User: A glutamate stands out among the mostly nonpolar strand residues at this site on a bacterial antibiotic biosynthesis monooxygenase. What does a nanobody need to fit there?

The target is: MPVVVTAIFHPVEGKKDQLIEALQETMPAVHEEEGCLLYAIHDAQDGTVTMIEKWSSAEALDAHSKGSAVEALGKAVGPFISQPTTVTTMTPIAAGHAERGLL

The starting nanobody is: EVQLVESGGGLVQPGRSLTLSCAASGFIPGIDMMGWYRQAPGKQRELVAAILDDVTTYADSVKGRFTISRDNAKNSIYLQMNSLRPEDTALYYCARHLFGGGFLTKIVWGQGTQVTVSS

Predicted complex (target, then binder):
């Protein structure tokens, strides 16, 4: 069963560009992980950076959370985040056409 | 359980120096980032300096005057504060940043040590 995650990063004031660059540099290794269907950052209008993720299963997400790619990501972004990351794990709810009603 | 003990605060004259110390207990596997934050009366707590491995980050207001360092053998961090100004007056907190799944999940705070810069 697919799992969707949102993670909101709170940049250190003045360091948002550095946070974005660190995320861009470390994301390709995550994309190579088994079960990674989406791992994408977004520039939010409130000044935060939102990661939207999709994993093929809870097991794939769990393996990612313990893997070397996400550890490298955490080390790269850590100096540029100021508050705990807001993480929400979600199960998709289908509606209408799959192309428009599923992530 | 992670515990933090700060020391070194006090009353100093403008232009003088002060060194803050923070001893941490407990082991954190993986990412172990520590830092100093400060809170002046009526203001929000703000990052002053942080260190992860050899990478340091400083607030613009203290860059060039403050230096963070770490002694891994003593599990401690230090904040060397030079050229102190009255606006540096604040309660200074040691912080240890806990990561899970690549995300900052929690900040563990010390009790704080007061720094007062006054004539």
């Amino acid at each position: 069963m697919p799992v969707v995650v949102t993670a909101i990063f709170h940049p250190v004031e003045g360091k948002k560009d550095q946070l974005i660059e660190a995320l861009q540099e470390t994301m390709p290794a995550v994309h190579e992980e088994e079960g990674c269907l989406l791992y994408a950052i977004h520039d939010a209008q409130d000044g935060t950076v939102t990661m939207i993720e999709k994993w093929s299963s809870a097991e794939a997400l769990d393996a990612h959370s313990k893997g070397s790619a996400v550890e490298a990501l955490g080390k790269a972004v850590g100096p540029f985040i100021s508050q705990p990351t807001t993480v929400t794990t979600m199960t998709p709810i289908a509606a209408g056409h799959a192309e428009r009603g599923l992530l | 359980e992670v515990q933090l003990v700060e020391s070194g605060g006090g009353l100093v004259q403008p232009g003088r120096s002060l060194t803050l110390s923070c001893a941490a207990s407990g082991f954190i596997p993986g990412i172990d980032m520590m830092g100093w934050y400060r809170q002046a009366p009526g203001k929000q707590r703000e990052l002053v300096a942080a260190i992860l491995d050899d990478v340091t980050t400083y607030a613009d207001s203290v860059k060039g005057r403050f230096t963070i360092s770490r002694d891994n053998a003593k599990n401690s961090i230090y904040l060397q504060m030079n050229s102190l100004r009255p606006e540096d007056t604040a309660l200074y907190y040691c912080a240890r940043h806990l990561f899970g799944g690549g995300f900052l999940t929690k900040i563990v705070w010390g009790q704080g040590t007061q720094v007062t810069v006054s004539s």

Reply: We can compare each mutant with the baseline, meaning the best design so far. All structures and outcomes here are computed predictions, with no experimental check. Residues are numbered sequentially along each chain, without an antibody numbering scheme.

User: What does G101L do in CDR3?

Reply: Predicted affinity falls, so the starting design remains the baseline. The glycine only grazes target S65 and V70, while leucine rests against S65. That closer contact doesn't explain the loss, though the loop may need glycine's flexibility.

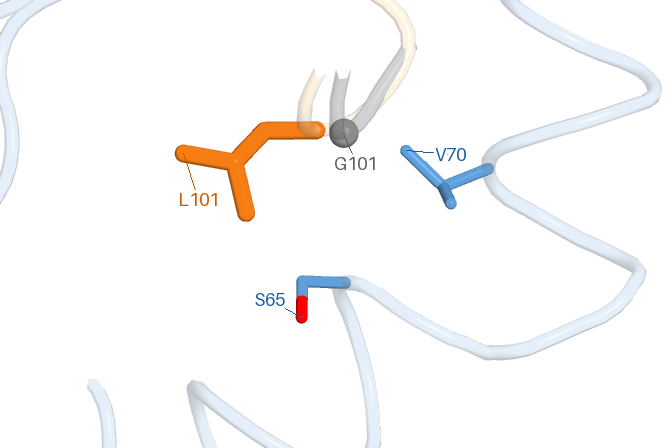
G101L, with the old residue in gray, the new one in orange and target S65 and V70 in blue. The close-ups each come from a single predicted structure, whose polar contacts are dashed; the text counts only contacts that most of the models share.

User: And D53Y+I107Y, in CDR2 and CDR3?

Reply: This mutant ranks far lower and is dropped. In the baseline, binder D53 brushes target K75, and binder I107 lies against target P84. The mutant cannot be placed reliably on the target. An aromatic ring may be too bulky at either position, but neither mutation can be singled out.

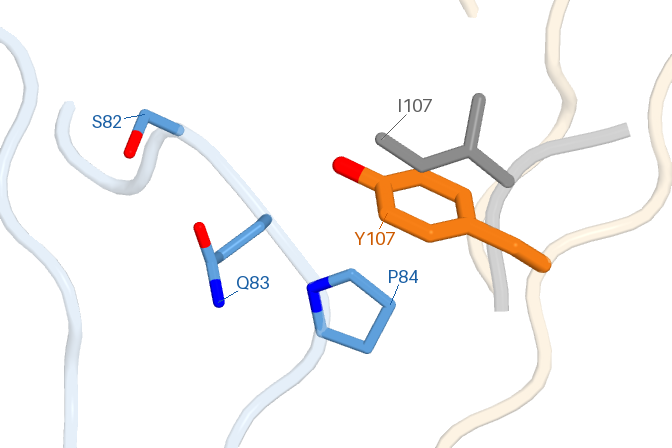
I107Y beside target S82, Q83 and P84.

User: What about T57Y in CDR2?

Reply: It underperforms in silico, so threonine stays. Tyrosine reaches target V12 and K15 but gives up a hydrogen bond to the backbone of target P79. Binder L52 and V55 also lose P79, and framework L47 loses V12, suggesting that the large ring displaces its neighbours.

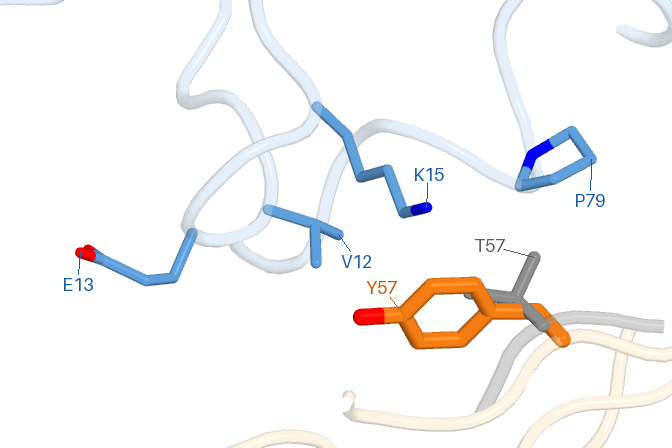
T57Y with target V12, E13, K15 and P79.

User: How does I31Q+G101L fare?

Reply: It is expected to be a much weaker binder and is set aside. In CDR1, I31 originally lies on the target helix at G74 and K75, and the mutant has no dependable pose. G101L is already unfavorable alone, and replacing a hydrophobic contact with polar glutamine plausibly adds to the cost.

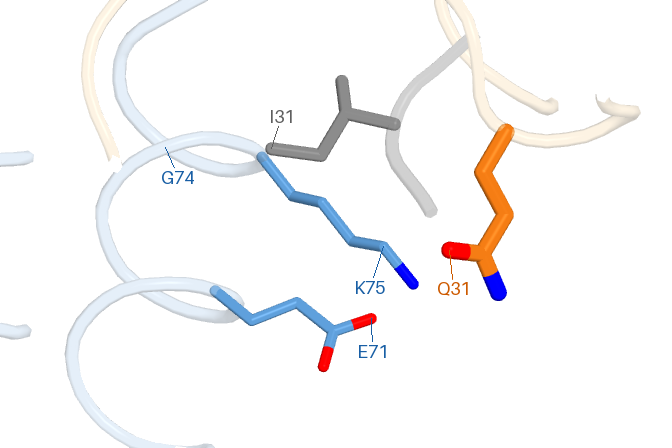
I31Q near target E71, G74 and K75.

User: What happens with G102D in CDR3?

Reply: Predicted affinity falls sharply, and glycine is kept. It skims target V70, L73 and G74, whereas the aspartate mutant has no trustworthy placement. There may be too little room for a side chain beside this helix, and burying a charge would be costly too.

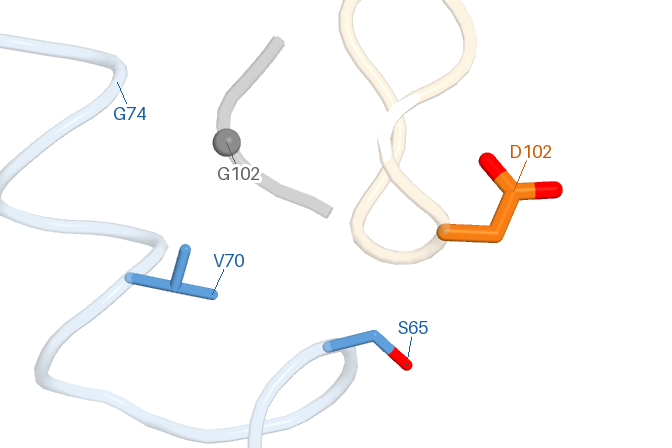
G102D laid onto the earlier design's pose, with target S65, V70 and G74.

User: And its neighbour, F103Y?

Reply: Predicted affinity rises, making this the new baseline. Tyrosine preserves phenylalanine's contacts with target A7, F9, T85 and V87, and adds a hydrogen bond to target E53, the strand glutamate. The gain probably comes from giving that carboxylate a hydroxyl partner while the ring still fits its nonpolar surroundings.

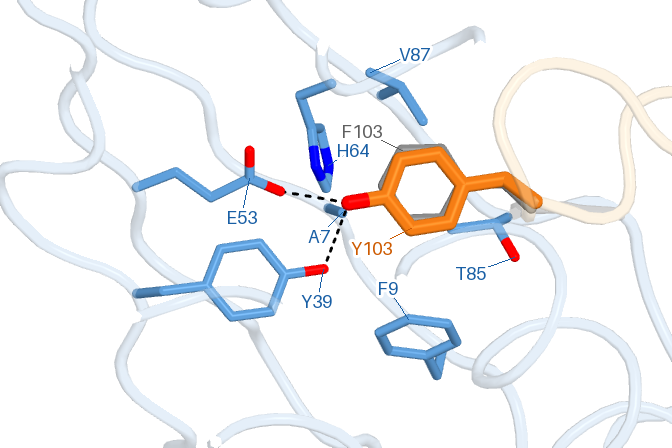
F103Y among target A7, F9, Y39, E53, H64, T85 and V87.

User: What does Y58F do in CDR2?

Reply: It ranks about level and isn't carried forward. Both residues hydrogen-bond to target K15 through their own backbone, so the side-chain hydroxyl appears dispensable.

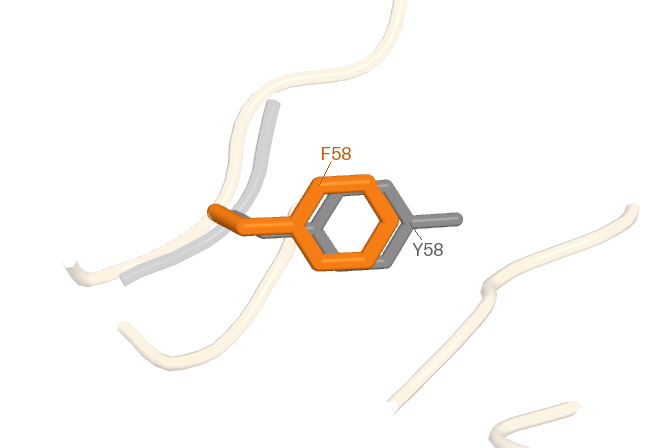
Y58F, with no target residue near enough to be drawn.

User: How about G101L+L104V, both in CDR3?

Reply: The pair underperforms badly in silico and is discarded. Binder L101 again meets target S65. Valine keeps the backbone hydrogen bond from position 104 to target T85 and the contact with I81, but loses leucine's reach to Q83 and P84. Elsewhere, binder F99 shifts from target G78 to G74, binder I107 gains Q83, and binder V55 leaves target P79. The shorter side chain may compound the cost of G101L, although L104V isn't seen alone.

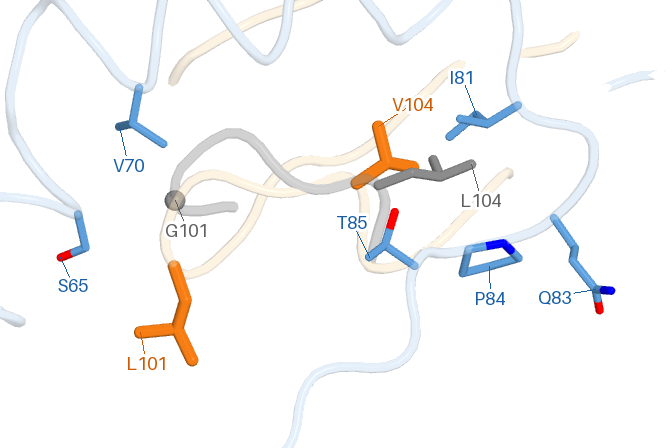
G101L+L104V with target S65, V70, I81, Q83, P84 and T85.

User: What comes of L52R+Y103I?

Reply: It ranks far lower, leaving the baseline unchanged. The nanobody adopts a different pose. In CDR2, arginine trades leucine's contact with target K75 for one with P79, plus hydrogen bonds to the backbone of target G78, P79 and I81. Isoleucine retains only target A7 from the tyrosine's contacts. Losing the ring and its bond to E53 is a plausible cause, but the arginine may contribute.

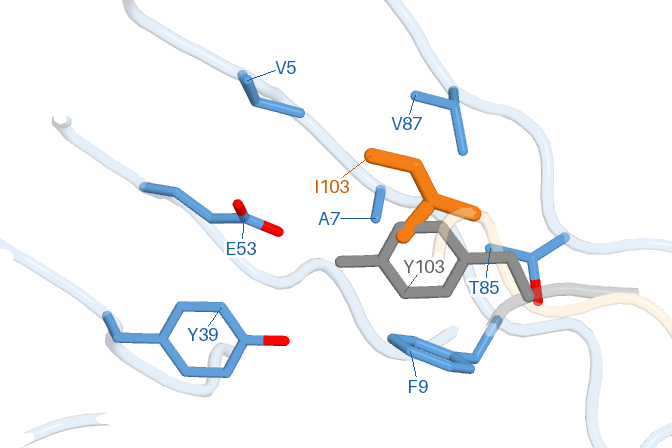
Y103I among target V5, A7, F9, Y39, E53, T85 and V87.

User: And G102L?

Reply: A much weaker binder is expected, so glycine stays. Leucine presses against target F9, V70 and L73, where glycine only skirts the helix, and binder F99 gains target I81. The added contacts don't account for the result. Since aspartate also fares poorly here, the loop likely depends on glycine's small size or its unusual backbone angles.

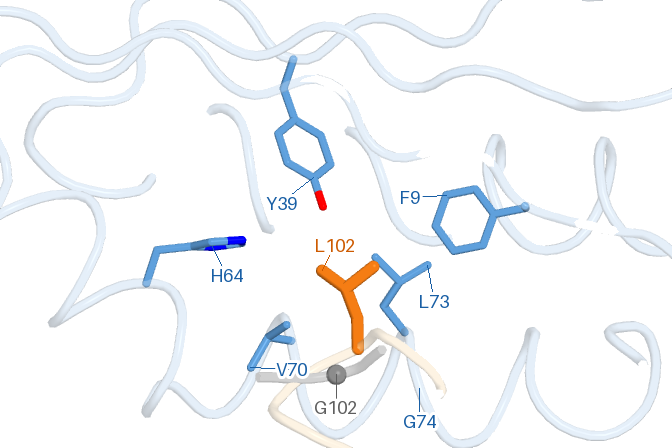
G102L with target F9, Y39, H64, V70, L73 and G74.

User: What does T57V change?

Reply: Predicted affinity is essentially unchanged, and threonine is retained. In this baseline it leans on target P79, while the similarly sized valine touches K15, P79 and F80. Taken with T57Y, this suggests that compactness matters more here than the hydroxyl.

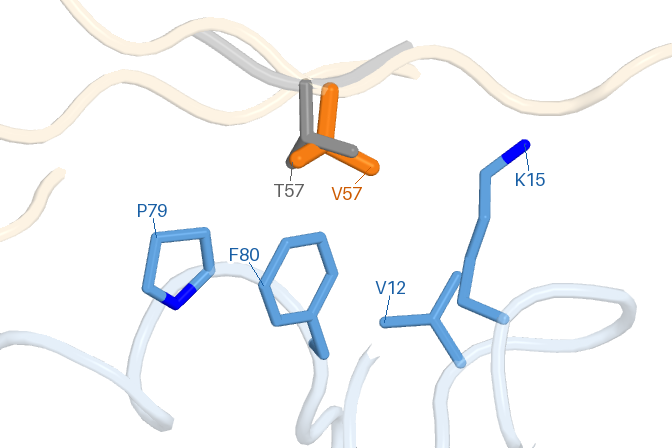
T57V beside target V12, K15, P79 and F80.

User: How does L104F do?

Reply: It outperforms the baseline in silico and replaces it. The backbone hydrogen bond to target T85 and the contact with I81 persist, but the ring meets G74 and G78 on the target helix in place of Q83 and P84. Glycines leave a helix's backbone exposed, which probably suits a flat aromatic ring. Binder I31 and F99 also gain target E71, and binder M33 gains I81, although F99 loses G78.

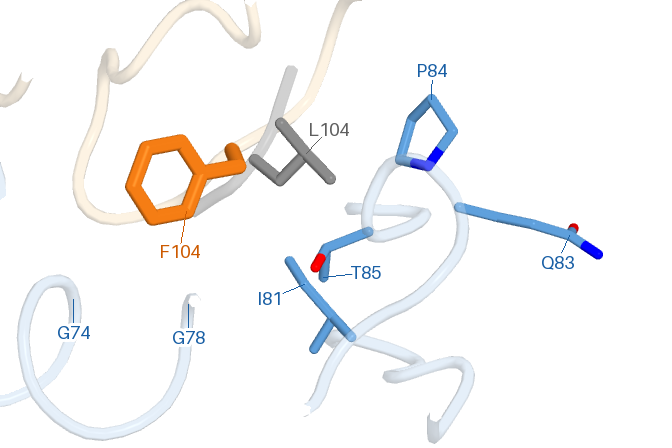
L104F with target G74, G78, I81, Q83, P84 and T85.

User: What about G102I+Y103L?

Reply: Predicted affinity falls steeply, and neither mutation is kept. In the baseline, binder G102 lightly touches target S65 and V70, while binder Y103 hydrogen-bonds to target Y39 and E53. The mutant's pose is too uncertain to interpret. It removes both the glycine and the hydroxyl-bearing ring, and either loss might be enough.

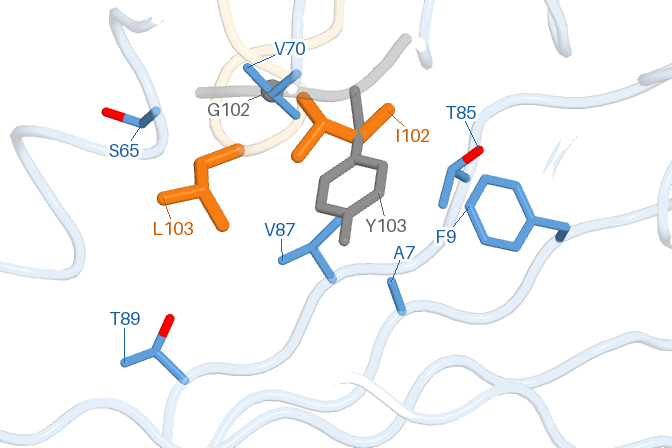
G102I+Y103L laid onto the earlier design's pose, with target A7, F9, S65, V70, T85, V87 and T89.

User: And M33V+H97L, in CDR1 and CDR3?

Reply: This mutant is expected to be a stronger binder, and both mutations enter the baseline. Valine keeps methionine's contact with target G78 but gives up I81. Leucine settles against target I81 and P84, where histidine has no lasting contact. A nonpolar side chain plausibly suits that patch better, but the credit belongs to the pair.

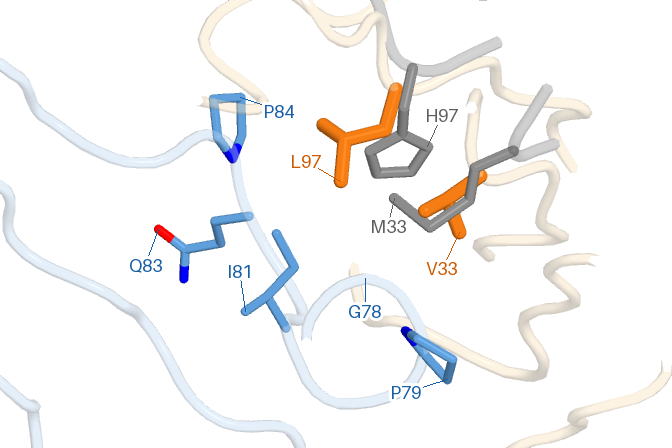
M33V+H97L with target G78, P79, I81, Q83 and P84.

User: What is the effect of T105F in CDR3?

Reply: It ranks lower and is left out. Threonine sits against target V87, whereas phenylalanine only grazes P84, and binder Y103 loses target F9. New contacts appear, including a salt bridge from binder D60 to target K15 and a backbone hydrogen bond from binder G102 to target S65. They apparently don't compensate for poorer seating of CDR3 on the strands.

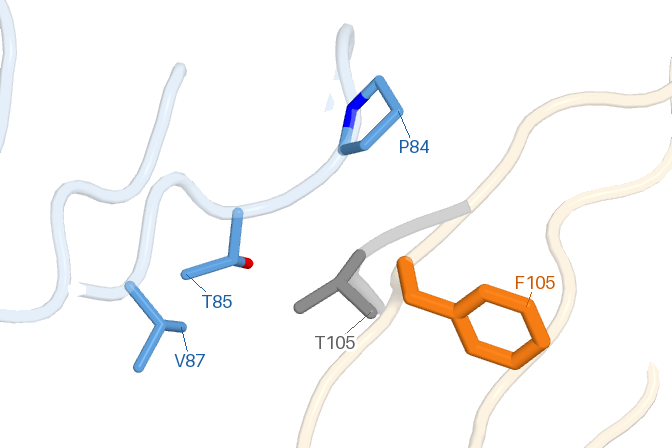
T105F near target P84, T85 and V87.

User: What happens with F104L on this baseline?

Reply: Predicted affinity falls, so phenylalanine stays. Leucine keeps target I81 and T85 but swaps G74 and G78 for Q83 and P84. Binder F99 loses target E71 and G74, and binder L97 loses P84, while binder Y58 and D60 gain polar contacts around target K15. The reversal supports the idea that a ring against the helix is valuable.

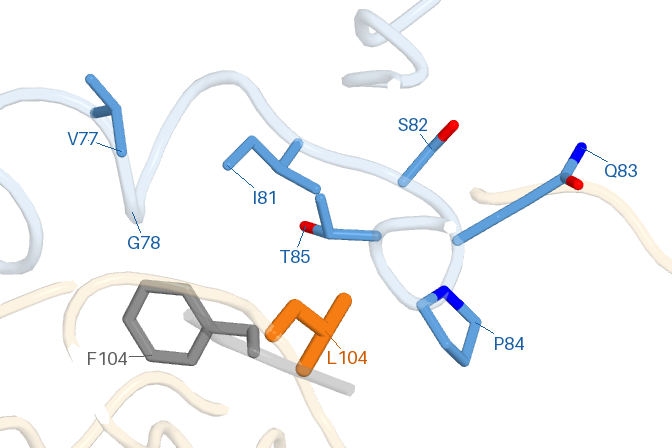
F104L with target V77, G78, I81, S82, Q83, P84 and T85.

User: How about V33L?

Reply: The two designs perform about equally in silico, and valine remains. Leucine keeps target G78 and adds I81, while binder L97 loses target P84. Those changes may simply offset each other.

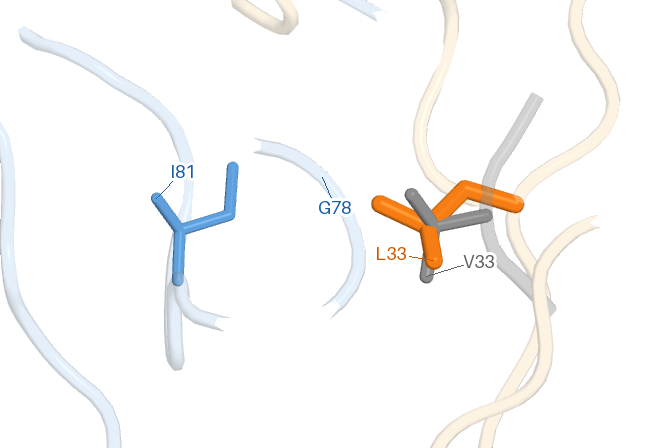
V33L beside target G78 and I81.

User: And I28T in CDR1?

Reply: Predicted affinity holds steady, so the baseline stands. Neither residue makes a persistent contact with the target, which probably explains the tolerance.

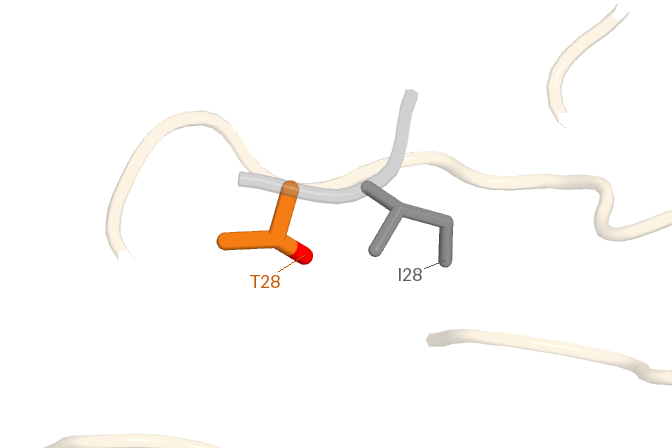
I28T with the old binder laid onto the new pose and no target residue close enough to show.

User: What does L52H+Y103K do?

Reply: It ranks far lower and isn't adopted. Histidine keeps leucine's contacts with target K75 and P79, adding G78 and a hydrogen bond to the K75 backbone. Lysine forms a salt bridge with target E53 and still touches A7 and V87, but loses F9 and T85. A salt bridge may not repay the cost of burying a charge and removing a ring, though the histidine's share is unknown.

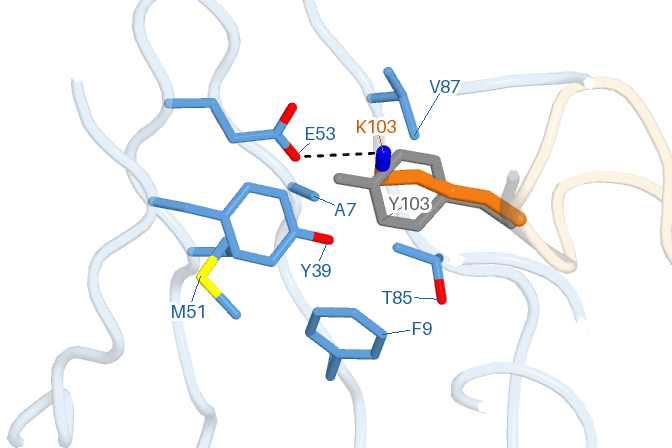
Y103K among target A7, F9, Y39, M51, E53, T85 and V87.

User: Which design comes out best overall?

Reply: The one carrying M33V+H97L+F103Y+L104F. It ranks far higher than the starting nanobody, and its interface is predicted with confidence.

Its sequence is: EVQLVESGGGLVQPGRSLTLSCAASGFIPGIDVMGWYRQAPGKQRELVAAILDDVTTYADSVKGRFTISRDNAKNSIYLQMNSLRPEDTALYYCARLLFGGGYFTKIVWGQGTQVTVSS

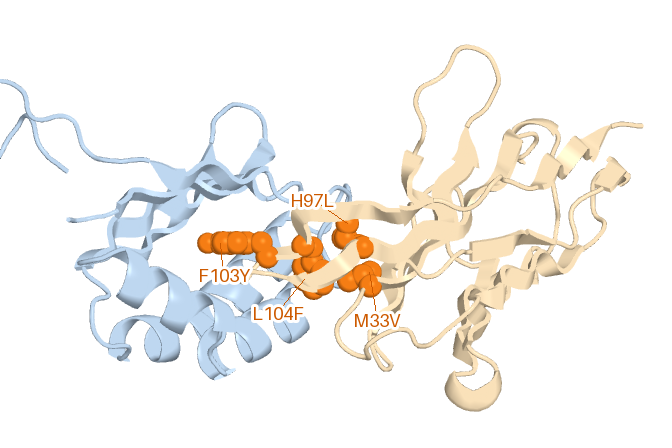
The whole final complex, with the target in pale blue, the binder in pale orange and the side chains that differ from the start as orange spheres.

User: So what does this target want from a binder?

Reply: The predictions favor adjacent aromatic residues in CDR3. Tyrosine at 103 lies against target A7, F9, T85 and V87 while hydrogen-bonding to E53. Phenylalanine at 104 covers target G74, G78 and I81 while its backbone pairs with T85.

Around them, the predictions favor leucine at 97 against target I81 and P84, together with valine or leucine at 33. Binder I31, L52, V55, F99 and I107 supply further nonpolar contact along the helix and the loop after it, though their individual contributions aren't isolated. Compact side chains suit the edges, with threonine or valine at 57 and threonine at 105.

The changes to avoid, by these predictions, are replacing the glycine at 101 or especially 102, and putting large rings at 57 or 105. Every mutant lacking a ring at 103 also ranks far lower, though each carries a second mutation. Extra contacts alone are a poor guide, since several mutants gain hydrogen bonds or salt bridges while their predicted affinity falls.